# An antibody Fv against the acidic face of a DivIVA domain protein

A glutamate near the start of an acidic helix, contacted by both antibody chains, marks this site on the DivIVA domain-containing protein from Ornithinimicrobium. Every structure and binding outcome described here is computed, not measured.

Target: MSTDDTPTVPVPDGVSEGDLPQPGEFPTTRVSQGYKPEQVDALIEDVFDAVRTGSPAPSIADAKFDATRGVRKGYEEEAVDDYLDELSEALGQDPTPEPDDGTTTGTE

Starting design: VH: EVQLQQSGAELVKPGASVKLSCKASGYTSTIFQMHWVKQRPGRGLEWIGRIHQQRRGPKYNLKFKSKATLTVDKPSSTAYMQLSSLTSEDSAVYYCARRVVRNNNSETYWGQGTTLTVSS VL: QAVVTQESALTTSPGETVTLTCRSSTGEVVDSYYVNWVQEKPRHLFTGLIGGRLERFPGVPARFSGSLIGNKAALTITGAQTEDEAIYFCALRHNGLHVFGGGTKLTVL

The predicted pose of the binder on its target:
């Protein structure tokens, strides 16, 4: 995933690194495509770093990952999606859709 | 808490297409994973595919890859499944099932099903 | 193509412990994350019971539990009740796909 284009969302007051679900080890694909592990790991590291420093965290809802190619092992998509959905909930990044005026803003 | 409301029963002719819907409510999140499942009498359940609202396009059971098209409309929290080139083999009840992960729990909520009848 | 195998039918009595099993034709059930159990009652009423990491969904009675036994997933009902009479499906993951078993019809007499 490219981090340059990912919007950020403020971390709610009172959320600490200890409140976040731990990713554990994601199962990897054997021959099918999965998410590129380095992109998933980078997003997760950025979230934990943001919580640790009190900075805005990357928007998990807007995160996108490339597929692995060839025989490269990737993370199983469903397992990553499950974890990221849990992480998003812990960060309060579950905003209601806003009316579209040509620019999308996420709050919370 | 989480509710899935599926569109109503459909009676269609062979060769047509139909688009079934599944609206999520009772939770304000726009992030969700939606699975679709086919049930015919005496044939059990068949997994059609899944889609995540944002990340990657849908993943399909190979059997359904040319039959079903999964999409999501984020503003309405509604998932869709279009079935094309309908035959009598497509007559079934179709379910959506939403996977939700909270507090280290993984939950799956099922819609009430949509009955599709393909008849000339 | 993978086949997921379940007992076609089991009979138990109220208060008894019964275990339903679920296995893949292609290998072991080694990751609890890939196992789902779903109950079907009459008129197409589907209720998720056990999900990822073999966790019981909220609202599901404590008598239901999921486990891995050898190369199989298992659903155990400890102290079966008459309302547990239903068809139980498991789904296992194989090559990124979810594959349902044929379902076990549980009769509680």
């Amino acid at each position: 995933m490219s981090t340059d284009d990912t919007p950020t969302v403020p971390v709610p007051d009172g959320v600490s690194e200890g409140d976040l679900p731990q990713p554990g080890e994601f199962p990897t694909t054997r021959v099918s495509q999965g998410y590129k592990p380095e992109q998933v790991d980078a997003l997760i590291e950025d979230v934990f770093d943001a919580v640790r420093t009190g900075s805005p965290a990357p928007s998990i809802a807007d995160a996108k990952f490339d597929a692995t190619r060839g025989v490269r092992k990737g993370y199983e998509e469903e397992a990553v999606d499950d974890y990221l959905d849990e992480l998003s909930e812990a960060l309060g990044q579950d905003p209601t859709p806003e009316p579209d005026d040509g620019t999308t803003t996420g709050t919370e | 808490e989480v509710q899935l409301q599926q569109s109503g029963a459909e009676l269609v002719k062979p060769g047509a297409s139909v688009k079934l819907s599944c609206k999520a409510s009772g939770y304000t999140s726009t992030i969700f994973q939606m699975h679709w499942v086919k049930q015919r009498p005496g044939r059990g359940l068949e997994w059609i595919g899944r889609i995540h609202q944002q990340r990657r396009g849908p993943k399909y059971n190979l059997k359904f890859k040319s039959k079903a098209t999964l999409t999501v409309d984020k503003p309405s929290s509604t998932a869709y499944m279009q079935l094309s080139s309908l035959t009598s083999e497509d007559s079934a009840v179709y379910y959506c099932a939403r996977r939700v992960v909270r507090n280290n729990n993984s939950e799956t909520y099922w819609g009430q099903g949509t009955t599709l009848t393909v008849s000339s | 193509q993978a086949v997921v195998t379940q007992e076609s039918a089991l009979t138990t009595s109220p208060g008894e412990t019964v275990t339903l099993t679920c296995r893949s034709s292609t290998g072991e059930v080694v990751d609890s994350y890939y196992v789902n159990w779903v109950q079907e009652k009459p008129r197409h009423l589907f209720t998720g019971l056990i999900g990822g990491r073999l966790e019981r969904f909220p609202g599901v009675p404590a008598r239901f539990s999921g486990s891995l036994i050898g190369n199989k997933a298992a659903l155990t009902i400890t102290g079966a009740q008459t309302e547990d009479e239903a068809i139980y499906f498991c789904a296992l993951r194989h090559n990124g796909l979810h594959v349902f078993g044929g379902g076990t019809k549980l009769t509680v007499l």

Numbering is sequential along each chain. Binder residues are marked VH or VL, and unmarked residues are the target's. The glutamate is Glu78, and its helix continues through Asp81, Asp82, Asp85, Glu86 and Glu89. Each step is compared with the working design, the best so far, and mutations carry forward only where stated.

## VH loops beside the helix end

Step 1 makes VH Ile31Tyr, replacing an isoleucine that rests against Ala61 and Asp85. In the prediction, the mutation appears roughly neutral. The pose shifts and the tyrosine retains only Asp85, so the larger ring seems to add little.

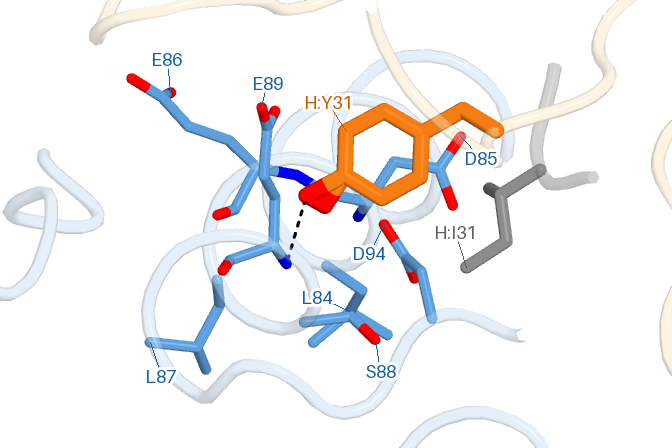
VH Ile31Tyr near Asp85, Glu89 and Asp94, with the old side chain gray, the new one orange and target residues blue. Only one of the repeated predictions is pictured each time, with dashes for its possible hydrogen bonds; the text counts only contacts that most of the models share.

Step 2 introduces VH Asn103Glu, where the asparagine grazes Glu86 and Glu89. Predicted binding is essentially unaffected. In a shifted pose the glutamate only brushes Glu89, perhaps too lightly for repulsion to matter.

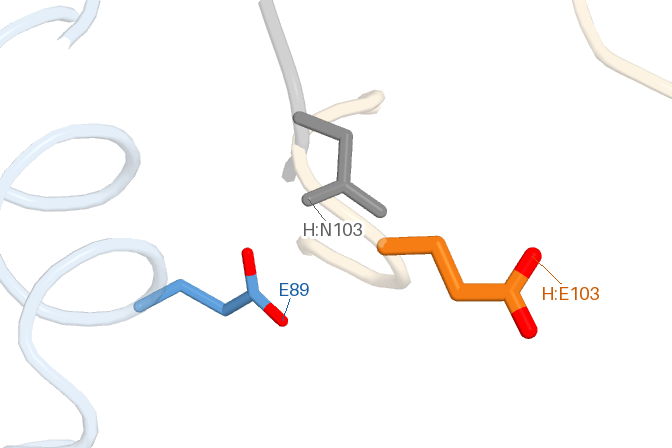
VH Asn103Glu beside Glu89, with the old binder laid onto the new pose.

Step 3, VH Thr30Pro, replaces a threonine in faint contact with Asp94, Pro95 and Pro97. Computed binding is about the same. The proline settles against Pro95 and VH Arg102 pairs with Glu89, apparently without net benefit.

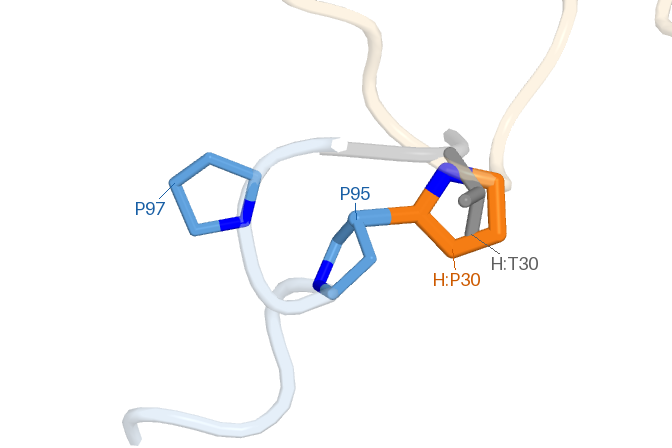
VH Thr30Pro with Pro95 and Pro97.

## CDR-L3 and the Arg30 loop

Step 4 combines VL His94Tyr and VL Asn95Asp. The histidine has no stable contact, and the asparagine just reaches Ser32. The variant shows better predicted binding and becomes the working design.

The tyrosine lies against Arg30 and hydrogen-bonds to it. The aspartate hydrogen-bonds to the backbone of Arg30, Val31 and Ser32, and to the Ser32 side chain. Carboxylates are good acceptors for backbone amides, so the pair plausibly anchors this loop, although neither mutation can be credited alone.

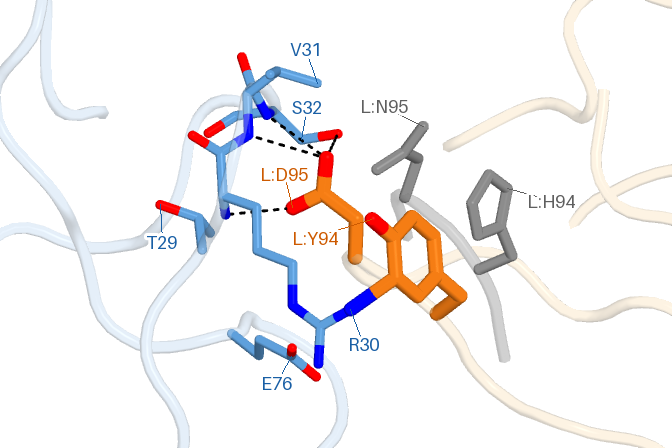
VL His94Tyr and VL Asn95Asp with Arg30, Val31 and Ser32.

## Along the acidic helix

Step 5 makes VH Arg99Lys, where the arginine forms a salt bridge with Asp82. The mutation appears to boost modelled binding and is kept. The pose shifts, the lysine bridges Glu78 and Asp82, and the backbones of VH Asn104 and VL Gly96 gain hydrogen bonds to Glu86 and Glu76, respectively. The compact ammonium group may fit between these carboxylates better than a broad guanidinium.

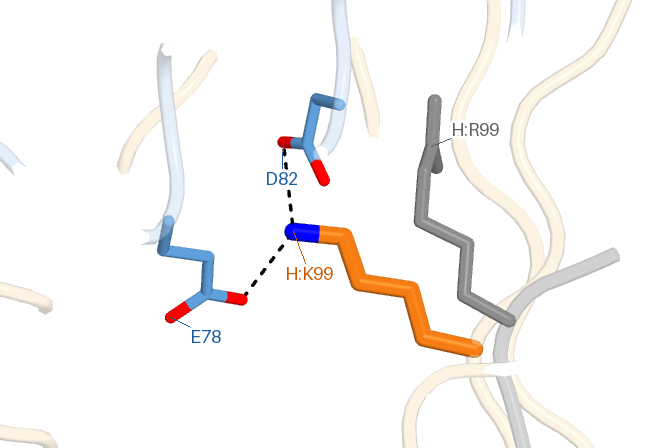
VH Arg99Lys with Glu78 and Asp82.

Step 6, VH Arg102Gly, changes an arginine salt-bridged to Glu89. Under this mutation, predicted binding is worse. Glycine only skims Glu86 and Glu89, and the likely cost is the missing charge pair, possibly with added loop flexibility.

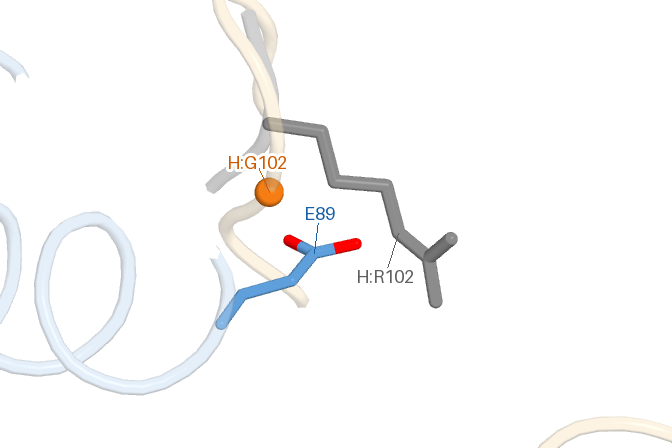
VH Arg102Gly with Glu89.

Step 7 introduces VL Arg93Lys, where the arginine pairs with Glu76 and Glu78 and lies along the latter. The computed result is weaker binding. Lysine keeps these salt bridges but leans on Glu76 instead, and VH Arg50 loses its bridge to Glu78. Charge alone seems insufficient here, and arginine's reach and shape may organize the neighboring contacts.

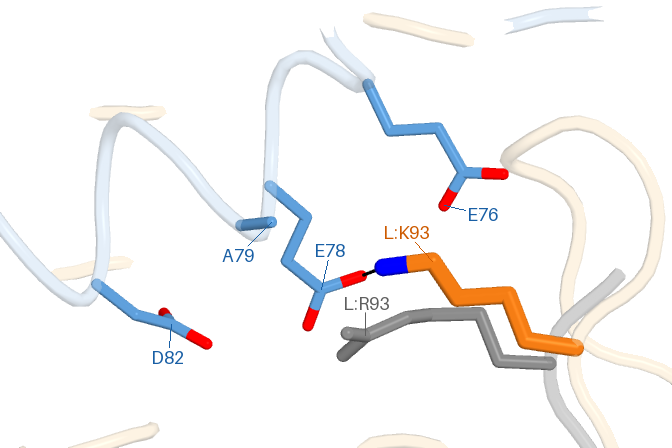
VL Arg93Lys with Glu76, Glu78, Ala79 and Asp82.

Step 8 makes VH Arg50Val at an arginine that bridges Glu78 and Asp81. The variant shows far poorer predicted binding. Valine makes no lasting contact, and hydrogen bonds disappear from VH His35 to Glu78 and from VH Gln33 and VH His52 to Asp85. Although VH Arg55 gains contacts, removing this long cation probably loosens the wider polar network.

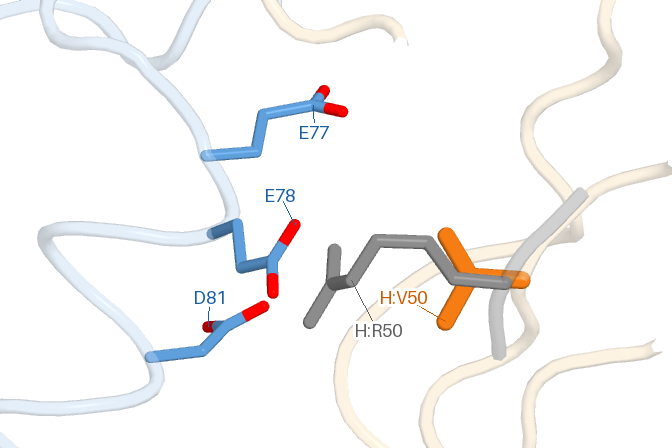
VH Arg50Val with Glu77, Glu78 and Asp81.

Step 9, VH Arg56Asp, reverses the charge of a residue that only grazes Phe65. In the model, the change appears about neutral. The aspartate has no steady partner, suggesting that charge matters little at this peripheral position.

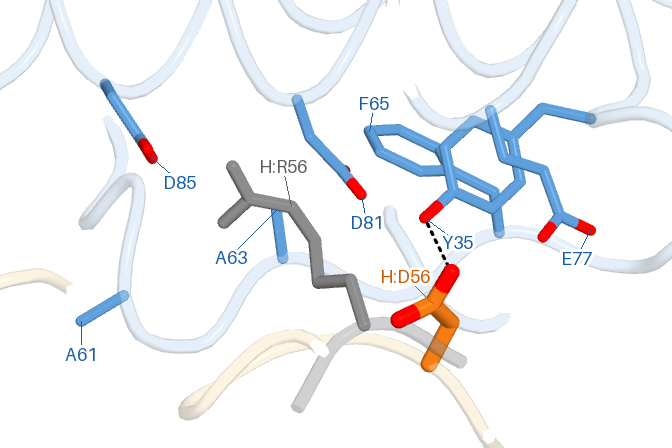
VH Arg56Asp with Tyr35, Phe65, Glu77 and Asp81.

## Between Arg30 and Glu78

Step 10 makes VL Tyr94Arg, replacing the tyrosine that lies against and hydrogen-bonds to Arg30. Predicted binding is largely unaffected. The arginine still rests on Arg30 despite their like charges. Gains elsewhere, including a salt bridge from VH Arg55 to Asp85, may offset the repulsion.

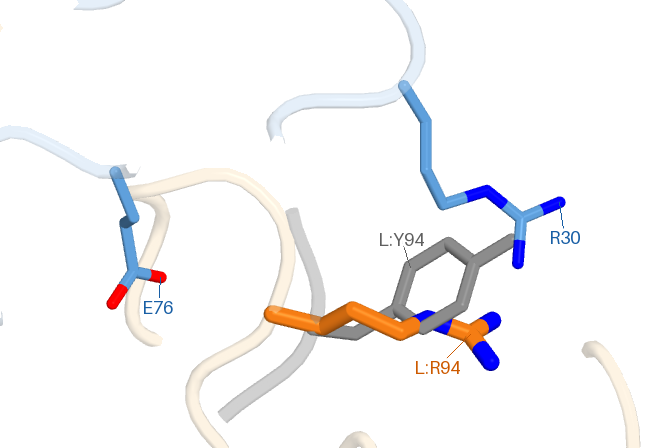
VL Tyr94Arg with Arg30 and Glu76.

Step 11 pairs VL Arg93Thr with VL Tyr94Arg, changing the arginine that bridges Glu76 and Glu78 and the tyrosine on Arg30. Computed binding is much weaker. The pose shifts, threonine scarcely reaches Glu78, and the new arginine again sits by Arg30. Because VL Tyr94Arg alone is about neutral, the lost salt bridges are the likelier cause, though the mutations may interact.

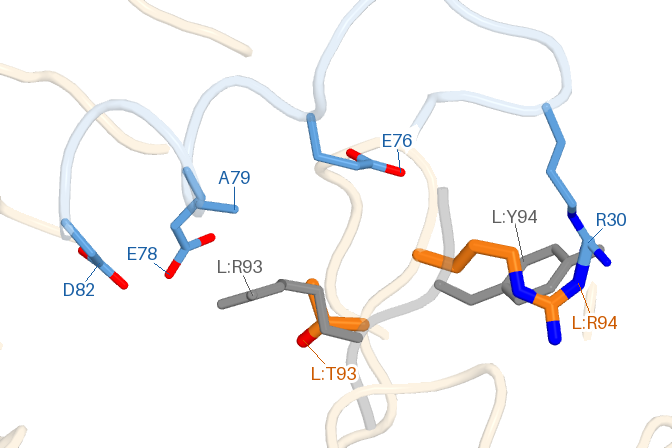
VL Arg93Thr and VL Tyr94Arg with Arg30, Glu76 and Glu78.

Step 12 combines VH Arg50Val and VL Arg93Tyr. Both arginines pair with Glu78, the first also with Asp81 and the second with Glu76. The variant shows far poorer modelled binding. Valine again has no stable partner, while tyrosine lies against Glu76 and Glu78 and hydrogen-bonds to the Glu78 backbone. These uncharged contacts apparently cannot replace the salt bridges. Since the valine alone is already very costly, the tyrosine's share is unclear.

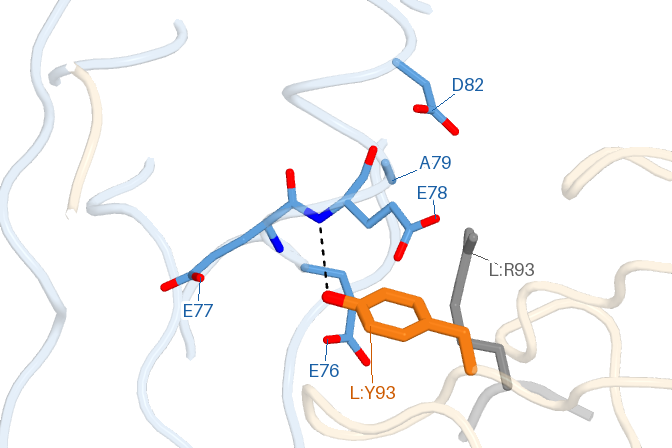
VL Arg93Tyr with Glu76, Glu78 and Asp82.

## The tips of CDR-H3 and CDR-L3

Step 13 makes VH Asn104Trp, where the asparagine's backbone hydrogen-bonds to Glu86. The mutation appears to compromise predicted binding. Tryptophan loses that bond and only brushes Pro21 and Glu86, so its bulk probably disturbs the loop without finding a pocket.

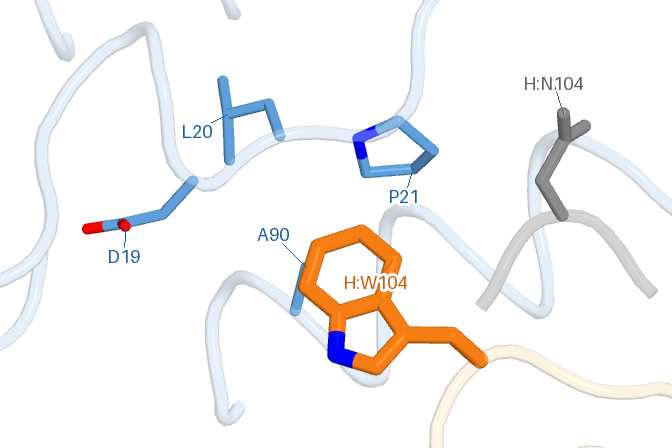
VH Asn104Trp near Asp19, Pro21 and Ala90, with the old binder laid onto the new pose.

Step 14, VL Gly96Val, replaces a glycine whose backbone hydrogen-bonds to Glu76. With valine, expected binding is worse. The new residue makes only glancing contact with Ser32, the Glu76 bond is gone, and VL Tyr94 leaves Arg30. A branched side chain may disfavor a loop shape that glycine permits.

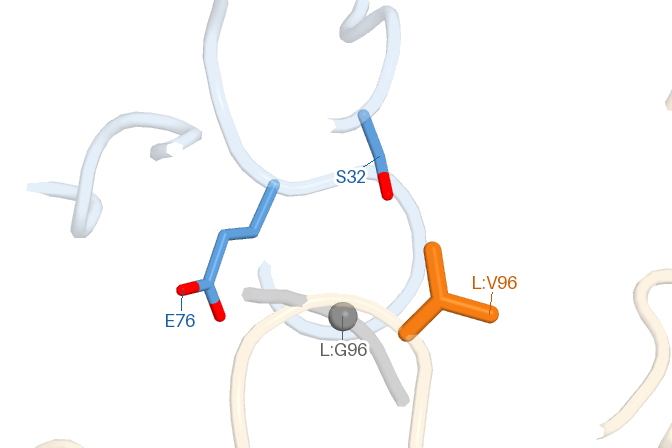
VL Gly96Val with Ser32 and Glu76.

Step 15 introduces VH Asn103Arg at an asparagine that now just touches Glu86. Computed binding is tighter, and the mutation is kept. The arginine hydrogen-bonds to the Asp19 backbone, lies across Glu86 and Ala90, and bonds to Glu89 through its own backbone. As glutamate here was about neutral in the starting design, greater reach and positive charge probably help. The backbone bonds of VH Asn104 and VL Gly96 lapse, so their loss alone may not explain the preceding two outcomes.

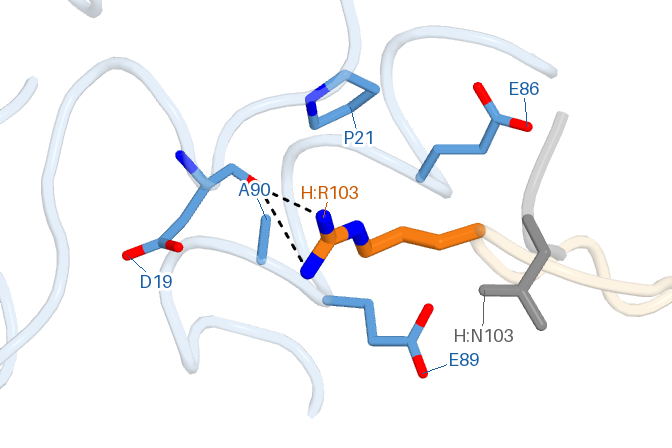
VH Asn103Arg with Asp19, Glu86, Glu89 and Ala90.

## The whole interface

The best design carries VH Arg99Lys, VH Asn103Arg, VL His94Tyr and VL Asn95Asp. It is predicted to bind far better than the start, with a confidently modelled interface.

Final design: VH: EVQLQQSGAELVKPGASVKLSCKASGYTSTIFQMHWVKQRPGRGLEWIGRIHQQRRGPKYNLKFKSKATLTVDKPSSTAYMQLSSLTSEDSAVYYCARKVVRRNNSETYWGQGTTLTVSS VL: QAVVTQESALTTSPGETVTLTCRSSTGEVVDSYYVNWVQEKPRHLFTGLIGGRLERFPGVPARFSGSLIGNKAALTITGAQTEDEAIYFCALRYDGLHVFGGGTKLTVL

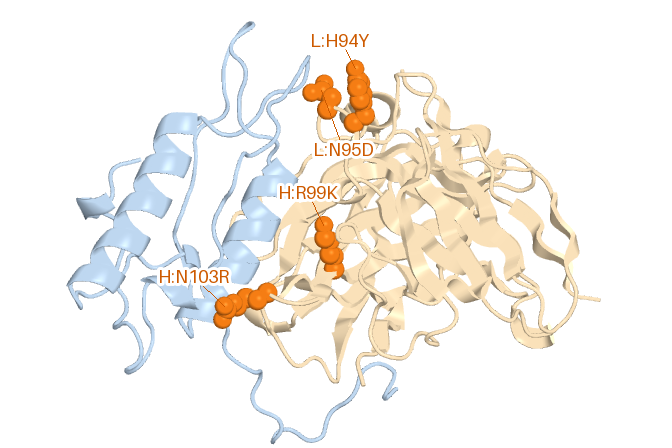
The final complex, with the target pale blue, the binder pale orange and the mutated side chains as orange spheres.

The predictions favor cations matched individually to the acidic helix: arginine at VH 50 and VL 93 and lysine at VH 99 around Glu78, with arginines at VH 102 and VH 103 near Glu89. VH Gln33, VH His52 and VH Arg55 engage Asp85, though none was varied. The Arg30 loop favors different chemistry, the hydrogen-bonding pair of VL Tyr94 and VL Asp95, with arginine also tolerated at VL 94.

The predictions argue against removing the arginines at VH 50, VH 102 or VL 93, treating lysine and arginine as interchangeable, or adding hydrophobic bulk at VH 104 or VL 96. The substitutions tried at VH 30, VH 31 and VH 56 make little predicted difference.